User: The target is the sulfurtransferase-like selenium metabolism protein YedF from Clostridia.

Target sequence: MNGLRDRKLQGTQRDSDYYLGLTQPEGFSTQLEPQENLLLLVTAAGIGRGSEELGQLLMKKFFRALSEQGGLGKVIIFLNSGVYLTCAGSSVLEYLCELEKDGAQIFSCATSLEHYQLRELLCIGKILDVYGILDYLQKIPRVIYL

Starting minibinder sequence: GFIKLKEIEEDELYPVLVRQDGDDFQSFFAKKENGKYTFYDEKSKPINIDVSKYSDEDIKVINQ

Predicted complex (target, then binder):
Amino acid sequence: MNGLRDRKLQGTQRDSDYYLGLTQPEGFSTQLEPQENLLLLVTAAGIGRGSEELGQLLMKKFFRALSEQGGLGKVIIFLNSGVYLTCAGSSVLEYLCELEKDGAQIFSCATSLEHYQLRELLCIGKILDVYGILDYLQKIPRVIYL
Amino acid sequence: GFIKLKEIEEDELYPVLVRQDGDDFQSFFAKKENGKYTFYDEKSKPINIDVSKYSDEDIKVINQ
């Protein structure tokens, strides 16, 4: 039984609607699942510490797999050296474009883009300053840090 | 999202993904000038891409 009416969406207050404007299969009167709103915070061009080559390969495999699942309910924010992934030369641009087409919201940190001189090379997504990034971090309860 | 190469605006520079061999896309930039396409690498160096050899699925333009 699911007597847990999801009338208490995380964020059913005034702010949650920004994160829930996506189509749901049979979402009338049904509950929202905890994992439909996910913030992926990407802070480096590769996953983990170790071989740079392996970390970048793992990041590519991760985004390929993620794109196969679809972008619905996902917010992806790139920070620090992670902003290389949204810029020209990145091996994940195809997957990011598919994620965005499927409903993902993609953002890159303004300060990071400026630091690495990548503003003119940004290929996908929008730019957020620190206040916008903080707002998302405070509103989305499920965060995966990469 | 993606648009087709023929849909880009004149004299505007667009990021583009090109699948030349295999399954991997490489990123470039493209510009349409007088109905003709010029491609550039990330350092603004012109590169030779023969558009007639690629389908719309092998050349994808990123348009935000």

Advisor: Every structure described here, and every gain, loss or tie in binding, is a computational estimate rather than a measurement.

User: What does changing the binder's phenylalanine 2 to tryptophan do?

Advisor: It is expected to help, and this candidate becomes the reference. On the binder's first strand, Phe2 lies against Glu94 and Cys97 of a target helix. Trp2 keeps those contacts, reaches the target's Glu98 and hydrogen-bonds to it. Its larger ring, with an NH that phenylalanine lacks, probably explains the gain.

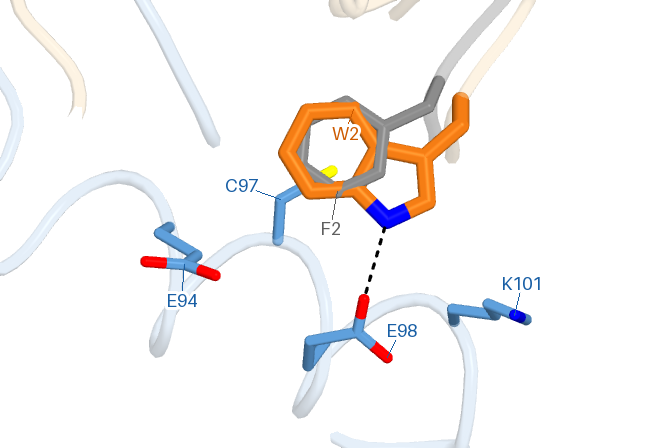
Phenylalanine 2 to tryptophan, with the old side chain gray, the new one orange, and the target's Glu94, Cys97, Glu98 and Lys101 blue. Here and below, any dashes link polar atoms that lie close in one sampled model; the text goes by what most predictions agree on, which may be fewer bonds.

User: What about proline 15 to leucine with glutamate 42 to valine?

Advisor: Predicted affinity is far lower. In the reference, Pro15 on the second strand rests on the target's Cys123, while Glu42, in a loop, only grazes the target's Ala88 and Leu121. The candidate has no reliable placement on the target, and either substitution could be responsible.

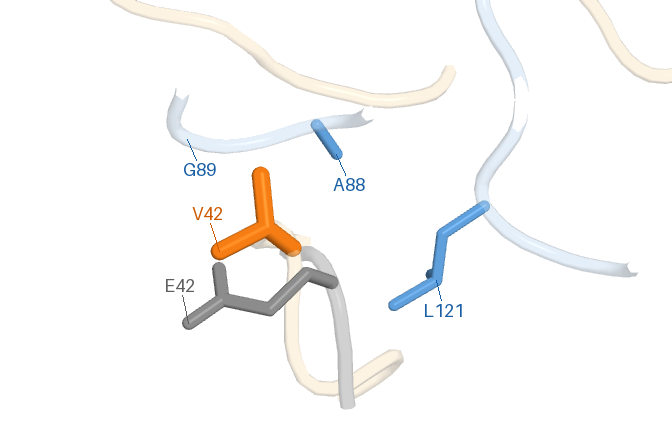
Glutamate 42 to valine, overlaid on the reference pose near the target's Ala88, Gly89 and Leu121.

User: And tryptophan 2 to phenylalanine, serine 27 to alanine and glutamate 42 to glycine?

Advisor: This candidate comes out far behind in the prediction, with no dependable binding mode. Phenylalanine cannot make Trp2's hydrogen bond, and alanine lacks the hydroxyl that Ser27, on the third strand, offers the backbone of the target's Gly89. The starting design docks with Phe2, so that reversal alone seems an incomplete explanation.

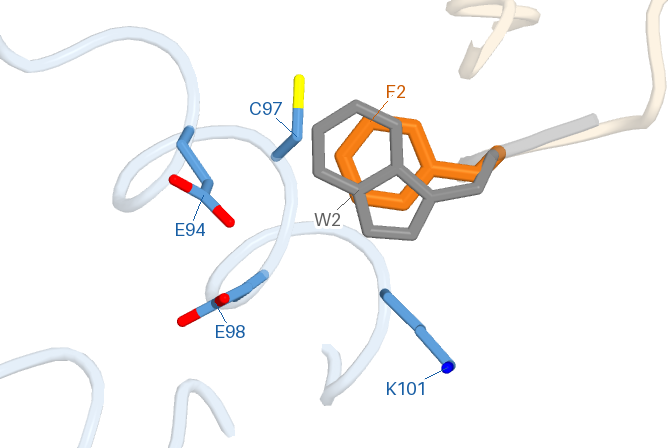
Tryptophan 2 to phenylalanine beside the target's Glu94, Cys97 and Glu98.

User: How about glycine 1 to lysine and aspartate 24 to lysine?

Advisor: The pair is expected to hurt badly, and the modelled placement becomes uncertain. The binder's Gly1 has a backbone hydrogen bond to the target's Glu100, and its Asp24 forms a salt bridge with the target's Lys60. Reversing that charge could turn attraction into repulsion, though its effect cannot be separated from that of Lys1.

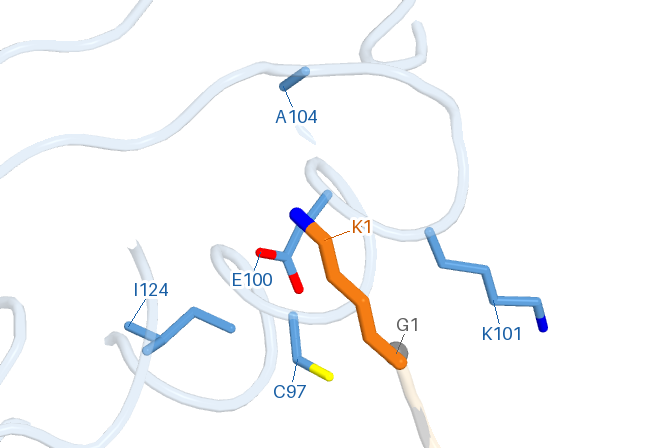
Glycine 1 to lysine, overlaid on the reference pose near the target's Cys97, Glu100 and Lys101.

User: What happens with phenylalanine 25 to glutamate, serine 27 to aspartate and glutamine 64 to tyrosine?

Advisor: Predicted affinity drops sharply, and no convincing complex emerges. The binder's Phe25 sits against the target's Glu94, so glutamate there could bring like charges together. Aspartate is a poor stand-in for Ser27 as a hydrogen-bond donor. Tyrosine adds bulk where the terminal Gln64 touches the target's Ile124 and hydrogen-bonds to the Gly125 backbone. Any of these may contribute.

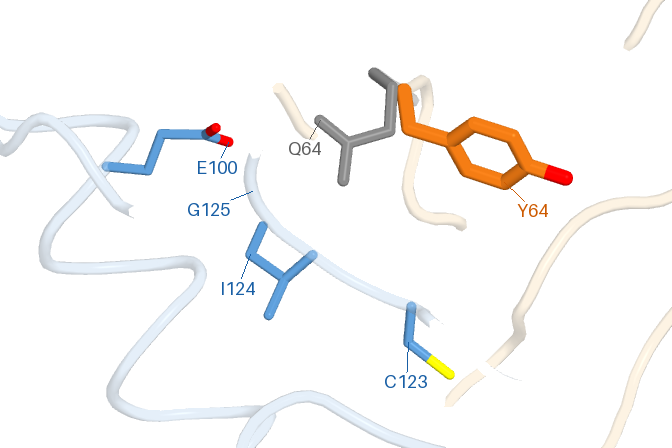
Glutamine 64 to tyrosine, overlaid on the reference pose beside the target's Cys123, Ile124 and Gly125.

User: Suppose we change proline 15 to lysine and phenylalanine 29 to methionine?

Advisor: That falls well behind in the prediction, without a trustworthy pose. The binder's Pro15 and Phe29 both touch the target's Cys123, and Phe29 also covers Ala88 and Leu121 there. This largely nonpolar patch may suit compact rings better than a charged lysine and a flexible methionine.

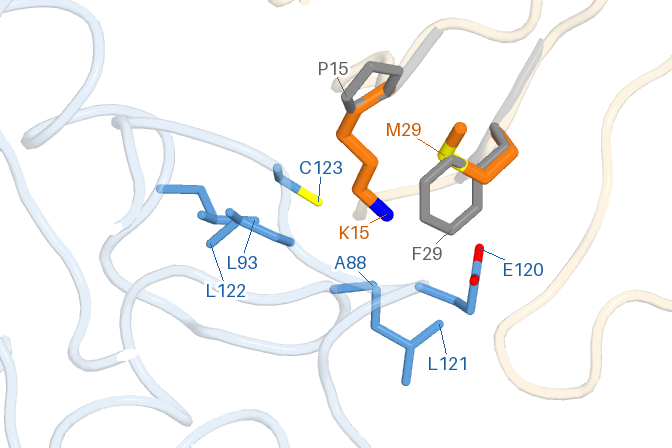
Phenylalanine 29 to methionine and proline 15 to lysine, overlaid on the reference pose near the target's Ala88, Leu121 and Cys123.

User: What does aspartate 41 to tryptophan do?

Advisor: It is expected to hurt considerably. Asp41 sits in a binder loop and has no lasting contact with the target, yet the candidate cannot be placed reliably. The contacts do not explain this result.

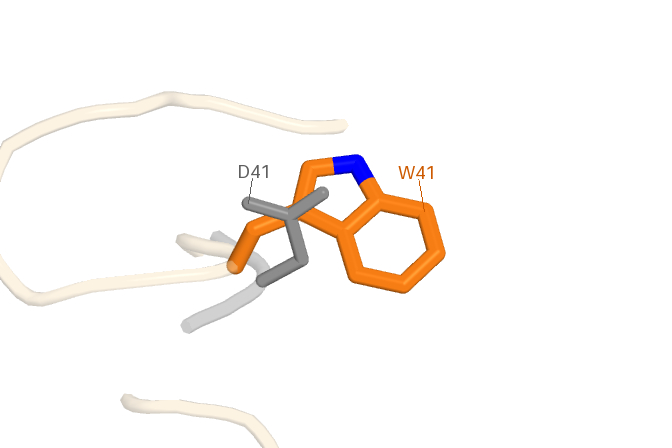
Aspartate 41 to tryptophan, with no target residue close enough to be drawn.

User: And glutamate 42 to arginine?

Advisor: Predicted affinity is essentially unchanged, so the reference stays. Where the binder's Glu42 only skims the target, Arg42 hydrogen-bonds to the backbone of the target's Ala88 and lies against Leu121. Added contacts need not bring a net gain, perhaps because pinning down a flexible side chain has a cost.

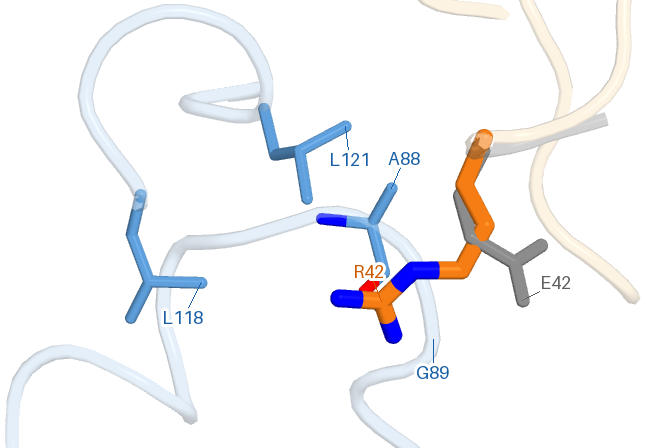
Glutamate 42 to arginine near the target's Ala88, Gly89 and Leu121.

User: How does isoleucine 62 to methionine fare?

Advisor: It comes out far behind in the prediction, with its position on the target unresolved. Ile62, on the binder's fifth strand, fits against the target's Cys97 and Cys123. Methionine is also hydrophobic, so shape probably matters here: isoleucine is branched, less flexible and well suited to a strand.

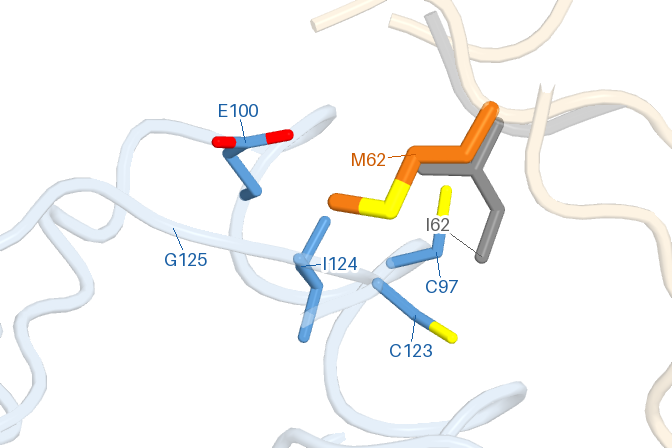
Isoleucine 62 to methionine, overlaid on the reference pose near the target's Cys97 and Cys123.

User: What about tryptophan 2 to tyrosine with glutamate 7 to aspartate?

Advisor: Predicted affinity is lower, and the docking is uncertain. Tyrosine is aromatic and can donate a hydrogen bond, but its geometry may not reproduce Trp2's fit against the target's Glu94, Cys97 and Glu98. The binder's Glu7 has no regular target contact, although an indirect effect from that loop remains possible.

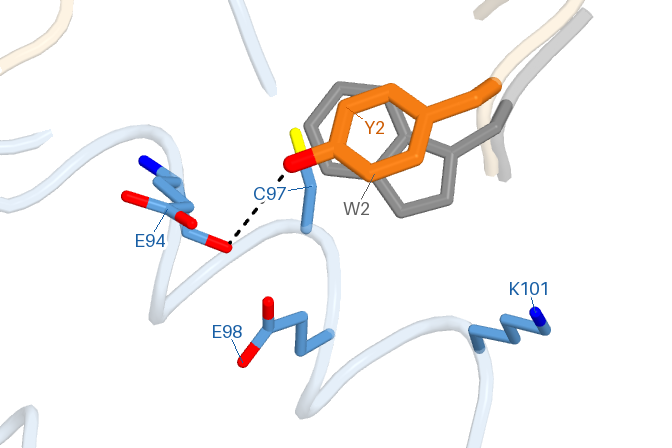
Tryptophan 2 to tyrosine beside the target's Glu94, Cys97 and Glu98.

User: And isoleucine 8 to leucine with glutamate 12 to lysine?

Advisor: Together they are expected to help, and both enter the new reference. Neither loop position holds a contact with the target before or after. Elsewhere, the binder's Gln64 picks up a contact with the target's Cys123. The benefit may be indirect, through loop shape or overall charge, but the contacts leave it largely unexplained.

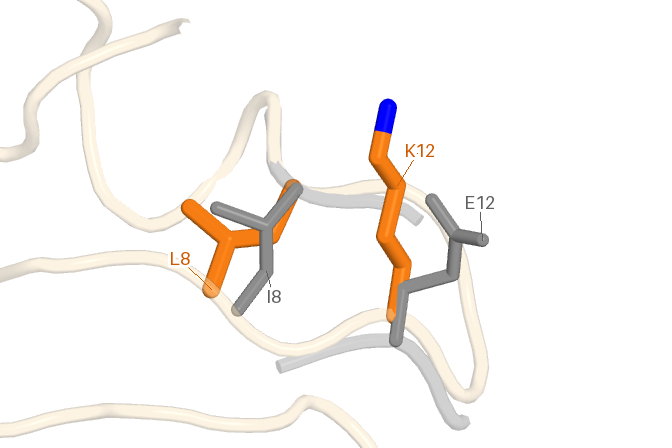
Isoleucine 8 to leucine and glutamate 12 to lysine, with no target residue close enough to be drawn.

User: What comes of glycine 1 to glutamine, leucine 17 to arginine and glutamine 64 to leucine?

Advisor: Predicted affinity is much lower, and no clear pose is found. Leu17, on the binder's second strand, nestles against the target's Leu93 and Glu94. Arginine might pair with the glutamate, but it would also press a charge against the leucine. The terminal substitutions, beside the target's Glu100 and Cys123, could matter too.

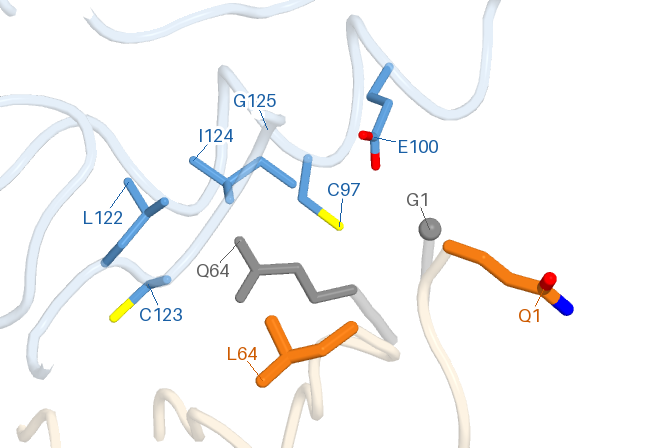
Glutamine 64 to leucine and glycine 1 to glutamine, overlaid on the reference pose near the target's Glu100 and Cys123.

User: How about tryptophan 2 to leucine and serine 27 to threonine?

Advisor: These are expected to hurt a great deal. Thr27 preserves serine's contact with the target's Ala88 and its hydrogen bond to the Gly89 backbone. Leu2, however, touches only the target's Cys97, giving up Glu94 and Glu98, which makes it the likelier cause. The binder also loses its Gly1 hydrogen bond and Phe29's contact with the target's Cys123. New links from its Lys60 to the target's Glu94, and its Ile62 to Leu93, evidently do not compensate.

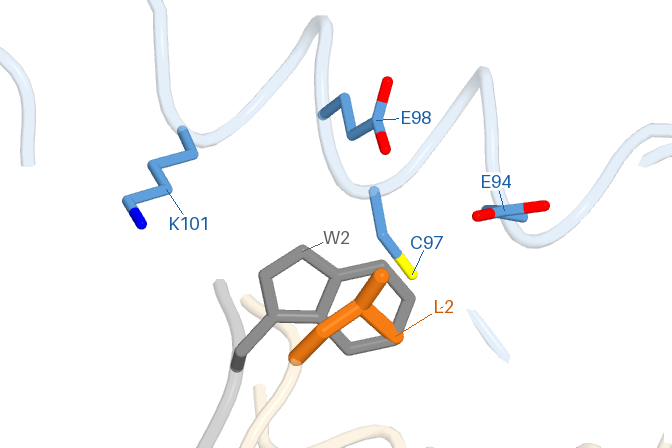
Tryptophan 2 to leucine beside the target's Glu94, Cys97 and Glu98.

User: What of glycine 1 to asparagine and tryptophan 2 to arginine?

Advisor: The candidate lands far behind in the prediction. Asn1 loses the hydrogen bond to the target's Glu100. Despite the nearby glutamates, Arg2 forms no salt bridge and merely brushes the target's Cys97 and Lys101, suggesting that charge cannot replace the ring's fit. The binder's Ile62 gains a contact with the target's Ile124, but Gln64 leaves Cys123, and the binder's Asp24 comes near the like-charged Glu94.

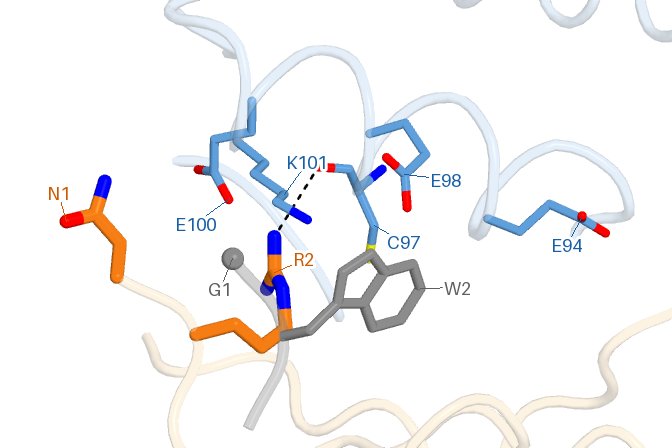
Tryptophan 2 to arginine and glycine 1 to asparagine near the target's Cys97, Glu98, Glu100 and Lys101.

User: And phenylalanine 29 to arginine, isoleucine 62 to leucine and glutamine 64 to glutamate?

Advisor: Predicted affinity falls steeply, with no credible docked arrangement. All these binder positions touch the target's Cys123 in the reference. Adding charges around that mostly nonpolar spot while changing the branching at position 62 plausibly disrupts the packing, though no single substitution can be blamed.

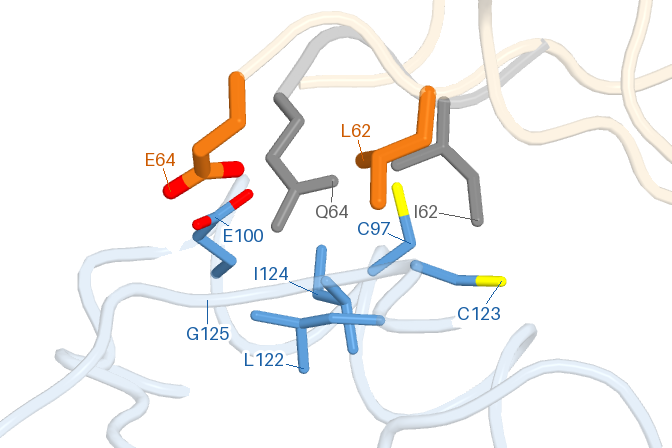
Glutamine 64 to glutamate and isoleucine 62 to leucine, overlaid on the reference pose near the target's Cys97, Cys123 and Ile124.

User: What about valine 18 to leucine, aspartate 41 to tryptophan and glutamate 42 to glycine?

Advisor: This candidate comes out far ahead in the prediction and becomes the reference, with all its substitutions kept. Trp41 now lies on the target's Ala88 and Leu121, Gly42 lightly touches Glu120 and Leu121, and Leu18, like the valine before it, stays off the interface. The binder's Asp23 gains salt bridges to the target's Lys60 and Arg64 and a hydrogen bond to Tyr95. Meanwhile, Gly1 lets go of the target's Glu100, Phe29 of Ala88, and Ile62 of Cys123.

Trp41 alone is expected to hurt the earlier reference, so its context seems to matter. Glycine next door may let the loop bring the ring onto the target, but Leu18, Leu8 and Lys12 also distinguish the two candidates.

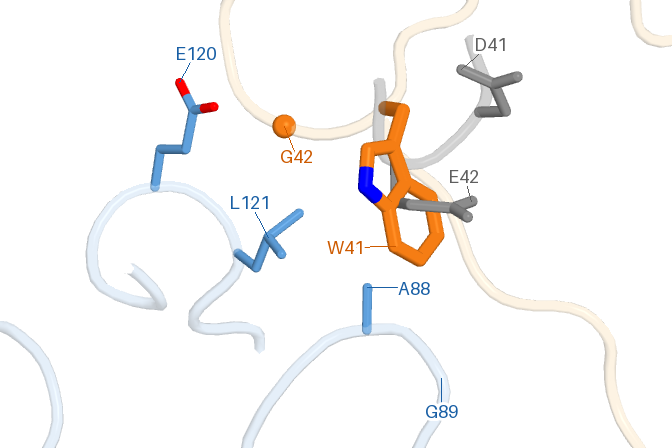
Aspartate 41 to tryptophan and glutamate 42 to glycine near the target's Ala88, Glu120 and Leu121.

User: What do phenylalanine 29 to asparagine and lysine 43 to histidine do?

Advisor: They are expected to hurt severely, leaving the binding mode in doubt. Small, polar asparagine probably cannot cover the target's Leu121 and Cys123 as Phe29 does. Histidine also shortens the loop side chain with which Lys43 reaches the target's Glu120, so the loss may be shared.

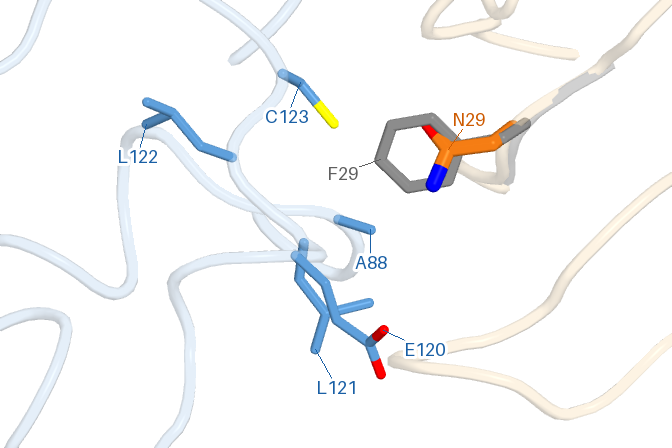
Phenylalanine 29 to asparagine, overlaid on the reference pose near the target's Leu121 and Cys123.

User: Which design is best overall, and what does this target want?

Advisor: The best carries Trp2, Leu8, Lys12, Leu18, Trp41 and Gly42. Its predicted affinity is far higher than the starting design's, and its interface is modelled with confidence.

Final sequence: GWIKLKELEEDKLYPVLLRQDGDDFQSFFAKKENGKYTFYWGKSKPINIDVSKYSDEDIKVINQ

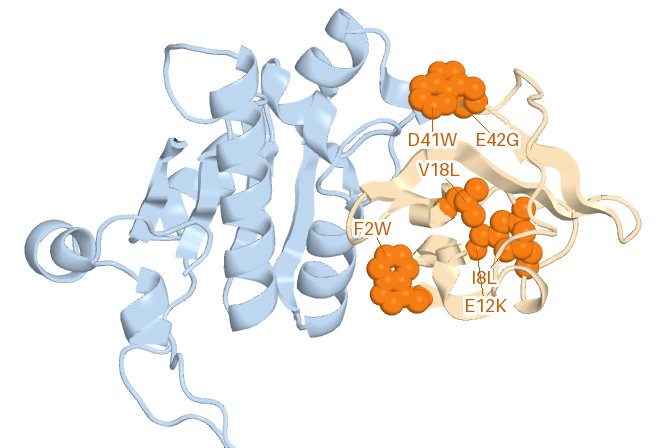
The final complex, with the target pale blue, the binder pale orange and the side chains that differ from the start as orange spheres.

The predictions favor tryptophan at binder position 2, spanning the target's Glu94, Cys97 and Glu98 and donating a hydrogen bond. Hydrophobic Leu17, Phe25 and branched Ile62 support it along the same target helix. The target's patch of Ala88, Leu121 and Cys123 takes the rings of Pro15, Phe29 and Trp41, with Trp41 favored only alongside Gly42 and the other retained substitutions.

Among polar contacts, the favored design keeps a small hydroxyl side chain at position 27 for the target's Gly89 backbone. Its acidic Asp23 and Asp24 face the target's Lys60, with Asp23 also reaching Arg64 and Tyr95, while the binder's Lys43 and Lys60 meet the target's Glu120 and Glu94.

The predictions argue against smaller or charged residues at position 2 and methionine at 62. Less certainly, because those substitutions come in groups, they discourage reversing the charge at 24, replacing Gly1, Pro15 or Phe29, and putting charges where the binder's nonpolar side chains meet the target.